# Nanobody variants against a PadR-family protein

The target was the transcription regulator PadR N-terminal domain-containing protein from *Desulfosarcina*.

Target sequence: MNRNSVGPAMSQKIFSMNLEVETVSLYLLCCAVADTGAAITRTTLQDKWNGSRASLERELRRLEEKNILCRDDAEAEGYPVYQMVGEKRWR

Starting nanobody, numbered sequentially rather than by an antibody scheme: QVQLQESGGGLVQAGGSLRLSCAASGTISNIIAMGWYRQAPGKEREFVAAIVNGRHTDYADSVKGRFTISRDNAKNTVYLQMNSLKPEDTAVYYCAVWQLLGGGGGLPVYWGQGTQVTVSS

This is the structural model for those sequences.
Amino acid sequence: MNRNSVGPAMSQKIFSMNLEVETVSLYLLCCAVADTGAAITRTTLQDKWNGSRASLERELRRLEEKNILCRDDAEAEGYPVYQMVGEKRWR
Amino acid sequence: QVQLQESGGGLVQAGGSLRLSCAASGTISNIIAMGWYRQAPGKEREFVAAIVNGRHTDYADSVKGRFTISRDNAKNTVYLQMNSLKPEDTAVYYCAVWQLLGGGGGLPVYWGQGTQVTVSS
Repeated sequence: MNRNSVGPAMSQKIFSMNLEVETVSLYLLCCAVADTGAAITRTTLQDKWNGSRASLERELRRLEEKNILCRDDAEAEGYPVYQMVGEKRWR
Repeated sequence: QVQLQESGGGLVQAGGSLRLSCAASGTISNIIAMGWYRQAPGKEREFVAAIVNGRHTDYADSVKGRFTISRDNAKNTVYLQMNSLKPEDTAVYYCAVWQLLGGGGGLPVYWGQGTQVTVSS
């Protein structure tokens, strides 16, 4: 248990869900972006994602399908903002 | 900027054991996780085990109770102790390392070259 957790913390469950390395990597990147206080968006992720744009889109969908990320209603100019979902609600 | 050297693979009879090693070198600060994936011929690559922050471990269901991952932080080396090996464990095993780069530089993953594990019946 992380005594000093203030917001969503990285969950180790990500590794035991038999996800592809790319999916795990995107999750970890989302954790890092959130730790800086930045919104999780395609724009903030793309600059730091070392795969193709297509792979970023695919991996975002995979995380959404598992309910690891969800879209926030607060979109800007057609770009969704993502929120990290607590591990108890991951499927 | 991180280089990985894997070793320890080989041929072993079912029920036997092997220990894989993966040594990280280069610019190795802020490694947040190290792990192992494997790929059998004609199959997709799959997760095997990971160690996070040098202490928290996770395993694929298929290897729980048989495989143990550990890390020597002083040597930046991750190990995979594989016991009670089965023919189904035959694969190329790849070391993976996630490094958080400072200054918003992202979170690259680095791969080893792979080491063959063959389990004969």

All structures and effects on binding were computed, and none was measured.

## 1. His56Asn

In the starting nanobody, His56 of CDR2 lay against the target's Gln12 and hydrogen-bonded to it. Predicted affinity rose with asparagine, and this mutant became the current lead.

Asn56 only grazed Gln12, but hydrogen bonds appeared from binder Asp58 to target Ser16 and between the backbones of binder Gly106 and target Lys48. Binder Phe47 also reached Ser16. The smaller side chain may have let the nanobody settle more favorably.

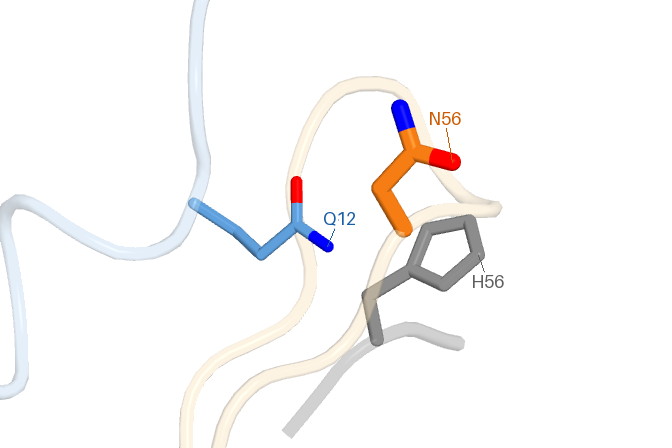
His56Asn beside target Gln12, with the old side chain in gray, the new one in orange and the target in blue. These views use one predicted model apiece and draw its polar contacts as dashes; a bond that most other predictions lack is treated as absent in the text.

## 2. Asn56Phe/Trp98Phe/Gly103Asp

Asn56 lightly touched target Gln12, and Gly103 in CDR3 had no lasting contact. Trp98, also in CDR3, covered target Phe15, Val21, Val24, Ser25 and Leu28 and hydrogen-bonded to Ser25. The mutant was predicted to bind far worse and was discarded.

No reliable binding orientation emerged. Phenylalanine is smaller than tryptophan and lacks its hydrogen-bond donor, which makes position 98 a plausible cause, though it was not tested alone.

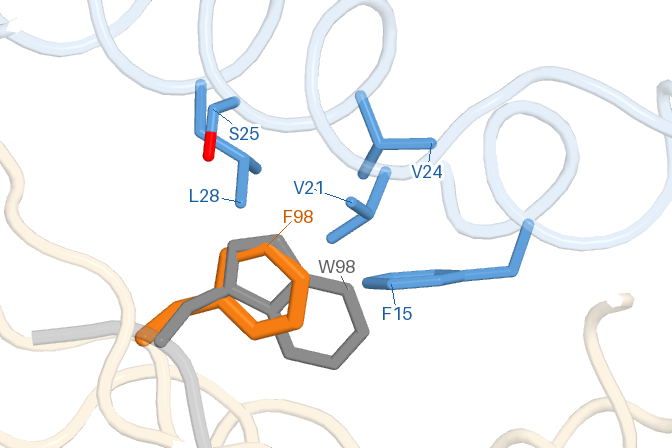
Trp98Phe with target Phe15, Val21, Val24, Ser25 and Leu28.

## 3. Asp58Glu

Asp58 in CDR2 rested on target Gln12 and hydrogen-bonded to Ser16. Glutamate was predicted to stabilize the complex greatly and was carried forward.

Glu58 kept both interactions and also packed against Ser16, while binder Phe47 lost that contact. The extra methylene probably let the side chain lie along the target helix while still reaching the serine hydroxyl.

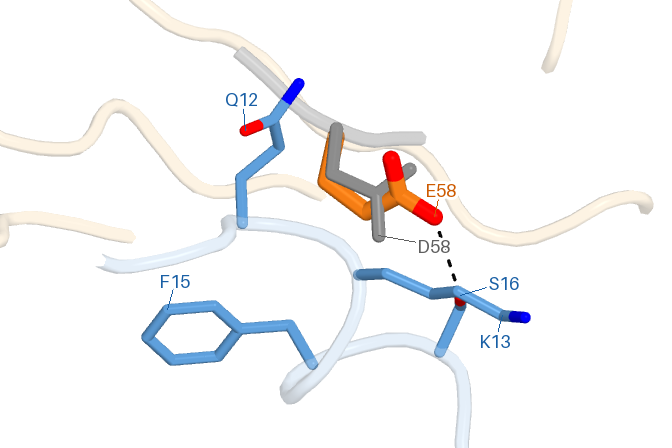
Asp58Glu with target Gln12, Lys13, Phe15 and Ser16.

## 4. Gly106Lys

Gly106 in CDR3 brushed target Lys48 and Asn50. With lysine there, predicted affinity was higher, and the mutant became the current lead.

Lys106 lay along target Lys48 and hydrogen-bonded to the backbone of target Asp47, although binder Trp98 lost contact with target Val24. The long side chain apparently reached surface that glycine could not.

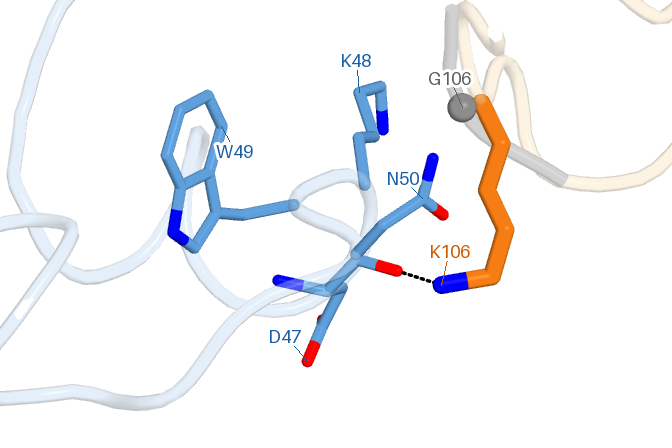
Gly106Lys with target Asp47, Lys48, Trp49 and Asn50.

## 5. Ala33Tyr/Lys106Leu/Leu107Asn

Ala33 in CDR1 sat against target Phe15, Lys106 engaged target Asp47 and Lys48, and Leu107 met target Leu28 and Leu29. Together the replacements were predicted to destabilize the complex severely, and none was kept.

The nanobody shifted on the target. Tyr33 contacted Met10, Phe15 and Leu28 and hydrogen-bonded to Gln12, but Leu106 and Asn107 found no stable partners, and binder Glu58 lost target Ser16. Crowding at position 33, loss of hydrophobic contact at 107, or both could have contributed.

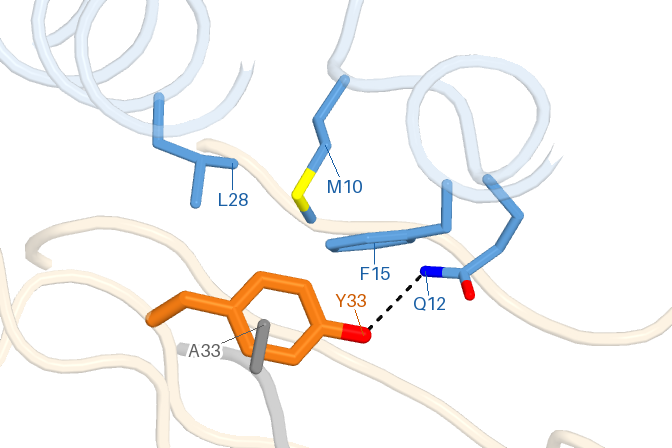
Ala33Tyr with target Met10, Gln12, Phe15 and Leu28.

## 6. Pro108His

Pro108 in CDR3 made only glancing contact with target Asn50. Histidine left predicted affinity essentially unchanged, so the current lead stood.

His108 hydrogen-bonded to Asn50, and binder Leu100 moved from target Ala32 to Leu29 and Lys48. However, binder Ala33 lost target Phe15, and binder Leu107 lost target Leu28. These gains and losses may have cancelled.

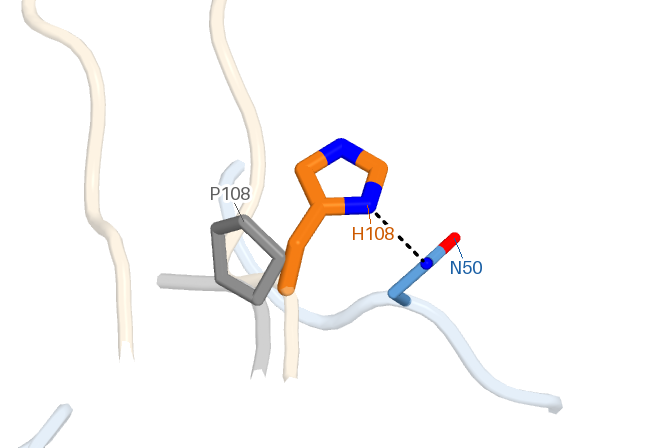
Pro108His beside target Asn50.

## 7. Ile32Leu/Lys106Gly/Pro108His

Ile32 in CDR1 skimmed target Met10 and Leu28. Lys106 held target Asp47 and Lys48, and Pro108 grazed target Asn50. This mutant was predicted to bind better and became the current lead, returning position 106 to glycine.

Leu32 nestled against target Leu28 and Ala32, while Gly106 kept only faint contacts. Both His108 and the backbone of binder Gly105 hydrogen-bonded to Asn50, and binder Leu100 again moved onto target Leu29 and Lys48. Since His108 alone had been neutral, better hydrophobic fit at position 32 or a more flexible CDR3 may have mattered, but the two could not be separated.

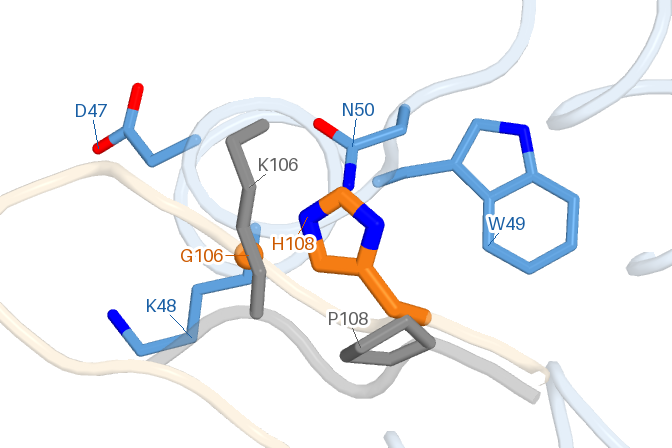
Lys106Gly/Pro108His with target Asp47, Lys48, Trp49 and Asn50.

## 8. Glu58Phe

In the current lead, Glu58 lay across target Gln12, Phe15 and Ser16, hydrogen-bonding to the serine. Predicted affinity fell sharply with phenylalanine, which was rejected.

The ring contacted Met10, Gln12 and Phe15 but could not bond to Ser16. Binder Leu32, Ala33 and Val52 each lost a contact too, suggesting that its bulk disturbed the surrounding fit.

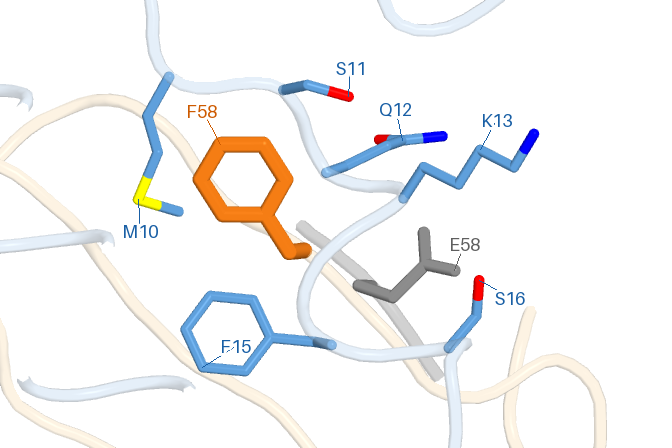
Glu58Phe with target Met10, Gln12, Phe15 and Ser16.

## 9. Val109Leu

Val109 in CDR3 made marginal contact with target Ser25. The leucine mutant was predicted to bind about equally well and was not adopted.

Leu109 merely brushed target Val21 and Ser25, so the added carbon seemed to find little to bury against.

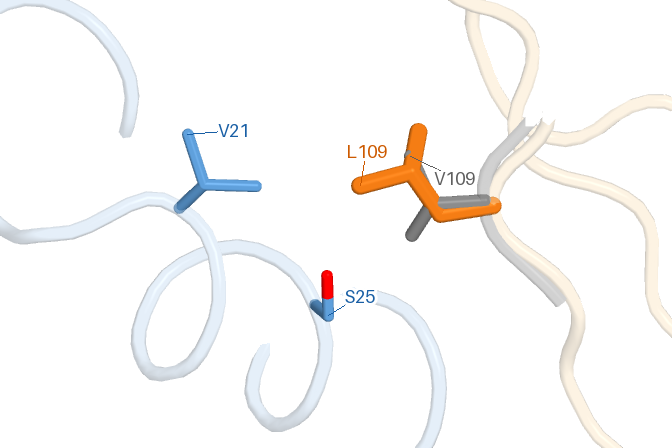
Val109Leu with target Val21 and Ser25.

## 10. Val109Ala

The same valine, at the fringe of target Ser25, was next shortened to alanine. Predicted affinity was much lower, and valine stayed.

Ala109 still grazed Ser25, and binder Trp98 gained contact with target Val21, so the contacts did not explain the loss. Valine and leucine may both provide bulk that supports the shape of CDR3.

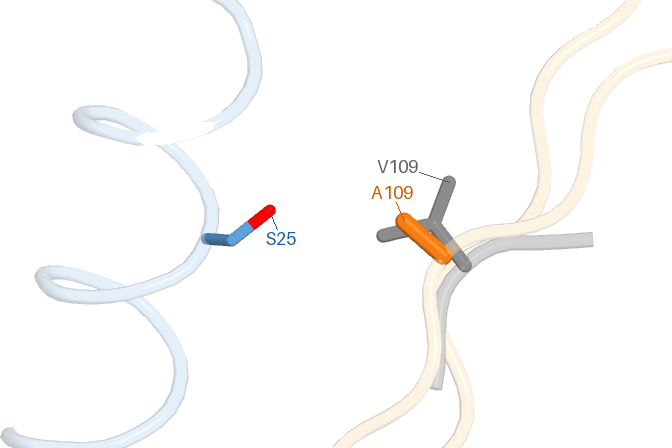
Val109Ala beside target Ser25.

## 11. Tyr59Asp

Tyr59 in CDR2 scarcely reached target Ser16. Aspartate made no appreciable difference to predicted affinity and was not retained.

Asp59 was equally peripheral, which probably explains why so large a chemical change was tolerated.

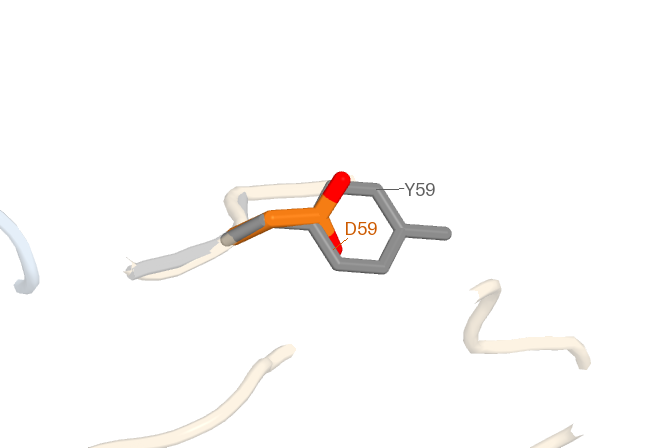
Tyr59Asp, with no target residue near enough to be drawn.

## 12. Asn56Gln

In the current lead, Asn56 rested against target Gln12. Glutamine was predicted neither to stabilize nor to destabilize the complex noticeably, and asparagine was kept.

Gln56 preserved the contact and added a hydrogen bond to Gln12. As with the original histidine, that bond brought no evident advantage, perhaps because water satisfies these groups equally well.

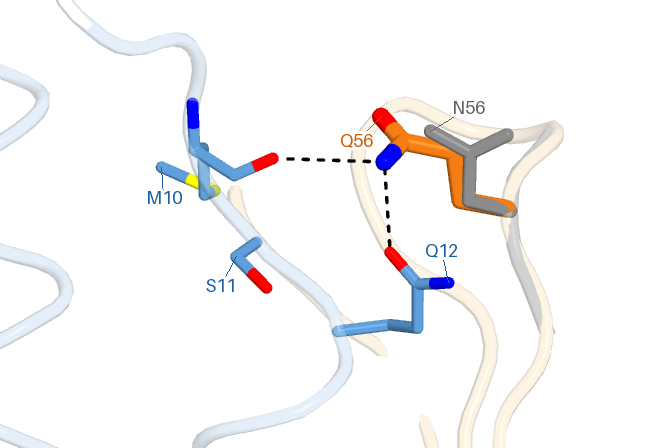
Asn56Gln with target Met10, Ser11 and Gln12.

## 13. Leu107Ala

The side chain of Leu107 in CDR3 lay on target Ser25 and Leu29, while its backbone hydrogen-bonded to target Asn50 and to the backbone of Lys48. Truncation to alanine was predicted to destabilize the complex strongly and was rejected.

The mutant could not be placed on the target with confidence. Alanine can form the same backbone bonds, so the leucine side chain probably anchored this stretch of the loop.

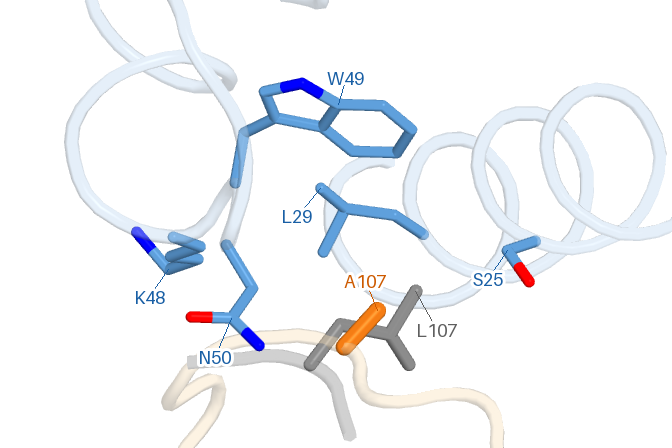
Leu107Ala with target Ser25, Leu29, Lys48, Trp49 and Asn50.

## 14. Val52Ser/Asn56Asp/Glu58Asn

Within CDR2, Val52 contacted target Met10, Gln12 and Phe15, Asn56 touched Gln12, and Glu58 spanned Gln12, Phe15 and Ser16. Predicted affinity fell for this combination, leaving the current lead in place.

Ser52 only skimmed Met10 and Gln12, while Asp56 stayed against Gln12. Asn58 hydrogen-bonded to Ser16 and the Gln12 backbone, but neither it nor Ser52 covered Phe15. Lost nonpolar contact may have outweighed the added bond, though no replacement was isolated.

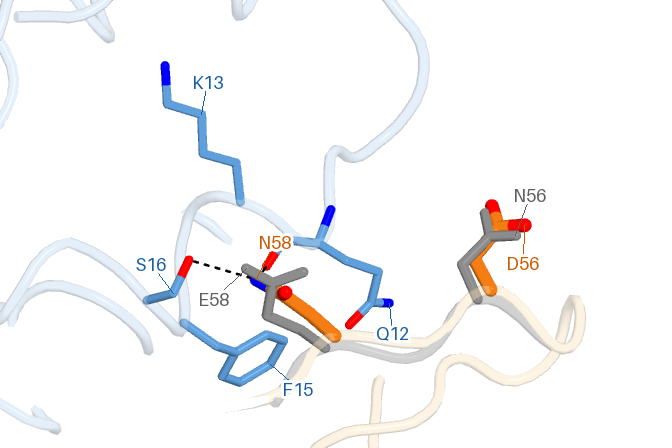
Asn56Asp/Glu58Asn with target Gln12, Lys13, Phe15 and Ser16.

## 15. Leu32Met/Leu100Pro/Val109Tyr

Leu32 sat against target Leu28 and Ala32, Leu100 in CDR3 met target Leu29 and Lys48, and Val109 grazed target Ser25. The mutant was predicted to bind worse and was set aside.

The nanobody moved to a different pose. Met32 contacted target Phe15 and Leu28, Pro100 had no persistent partner, and Tyr109 spread over target Val21, Glu22, Ser25 and Trp49 to Gly51. Framework Arg45 gained a salt bridge to target Glu20, but binder Glu58 lost target Gln12 and Ser16. The new contacts apparently did not repay those surrendered, and the cause could not be assigned to one replacement.

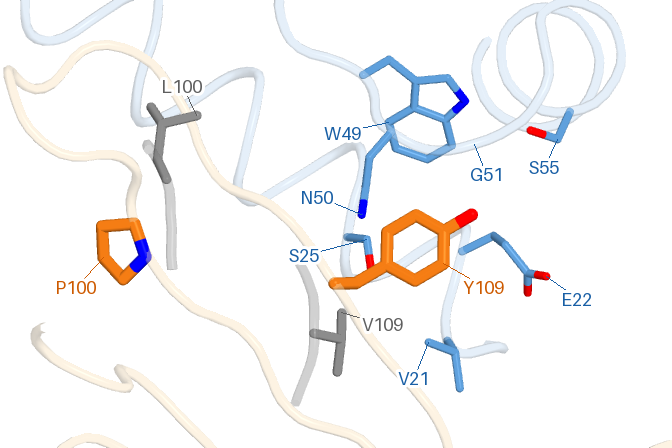
Leu100Pro/Val109Tyr with target Val21, Glu22, Ser25, Trp49, Asn50 and Gly51.

## 16. Leu107His

Leu107 leaned on target Ser25 and Leu29 and made backbone hydrogen bonds to Lys48 and Asn50. With histidine, predicted affinity was lower, so leucine remained.

His107 kept all these interactions, although binder Gly105 lost its bond to Asn50. Histidine probably filled the space that alanine had left empty, but its flat, polar ring suited Leu29 less well than an aliphatic chain.

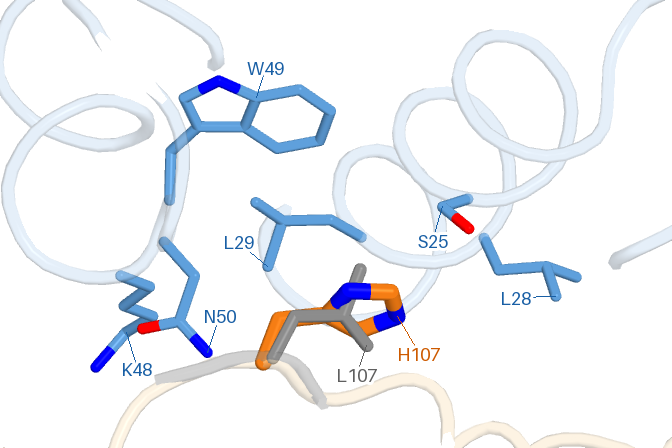
Leu107His with target Ser25, Leu28, Leu29, Lys48 and Asn50.

## 17. Thr57Phe

Thr57 in CDR2 had only slight contact with target Gln12. Predicted affinity held steady with phenylalanine, which was not carried forward.

Phe57 came no more firmly into contact, suggesting that this side chain faced away from the interface.

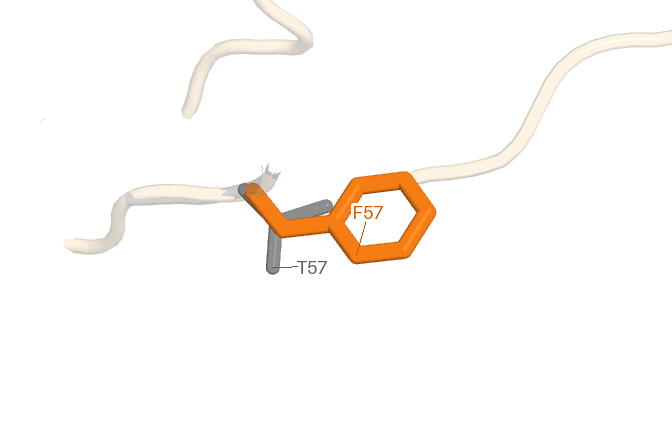
Thr57Phe, with no target residue close enough to be shown.

## The best design and the target's preferences

The best design was mutant 7, which differed from the start by Ile32Leu/His56Asn/Asp58Glu/Pro108His. It was predicted to bind far better than the starting nanobody, with a confidently modelled interface.

Final sequence: QVQLQESGGGLVQAGGSLRLSCAASGTISNILAMGWYRQAPGKEREFVAAIVNGRNTEYADSVKGRFTISRDNAKNTVYLQMNSLKPEDTAVYYCAVWQLLGGGGGLHVYWGQGTQVTVSS

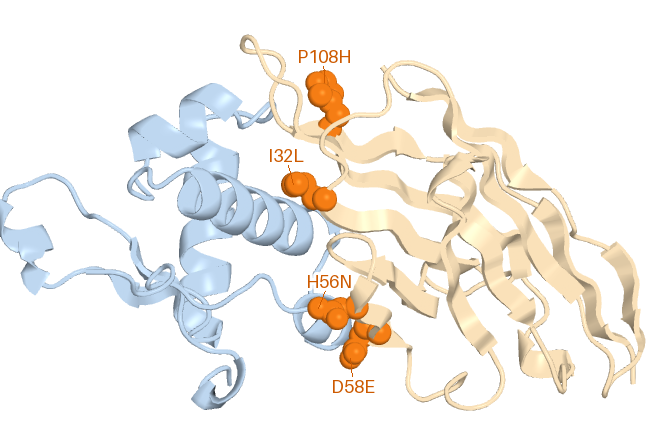
The final complex, with the target in pale blue, the binder in pale orange and the side chains that differ from the start as orange spheres.

The predictions favored nonpolar coverage of the target's helices. Binder Ala33, Phe47, Ala50, Val52 and Trp98 surrounded target Phe15, with Trp98 also reaching Leu28 and hydrogen-bonding to Ser25. Binder Leu32 and Leu100 covered target Leu28 and Leu29 respectively, and framework Tyr37 and Trp111 met target Val21. Support for these side chains came from contacts and combined mutants only.

Single replacements gave firmer guidance. Binder position 58 favored glutamate, long enough to lie on the helix and able to bond to target Ser16. Position 107 favored leucine against target Leu29, with its backbone bonded to Lys48 and Asn50. Position 109 accepted valine or leucine, and 56 did best with a neutral amide. Lysine helped at 106 but was dispensable in the final combination, while 57 and 59 tolerated the large changes tried.

The predictions disfavored an aromatic ring at 58, alanine at 107 or 109, histidine at 107, and combinations that shifted the pose and pulled Glu58 off target Ser16. Added hydrogen bonds alone did not reliably raise predicted affinity.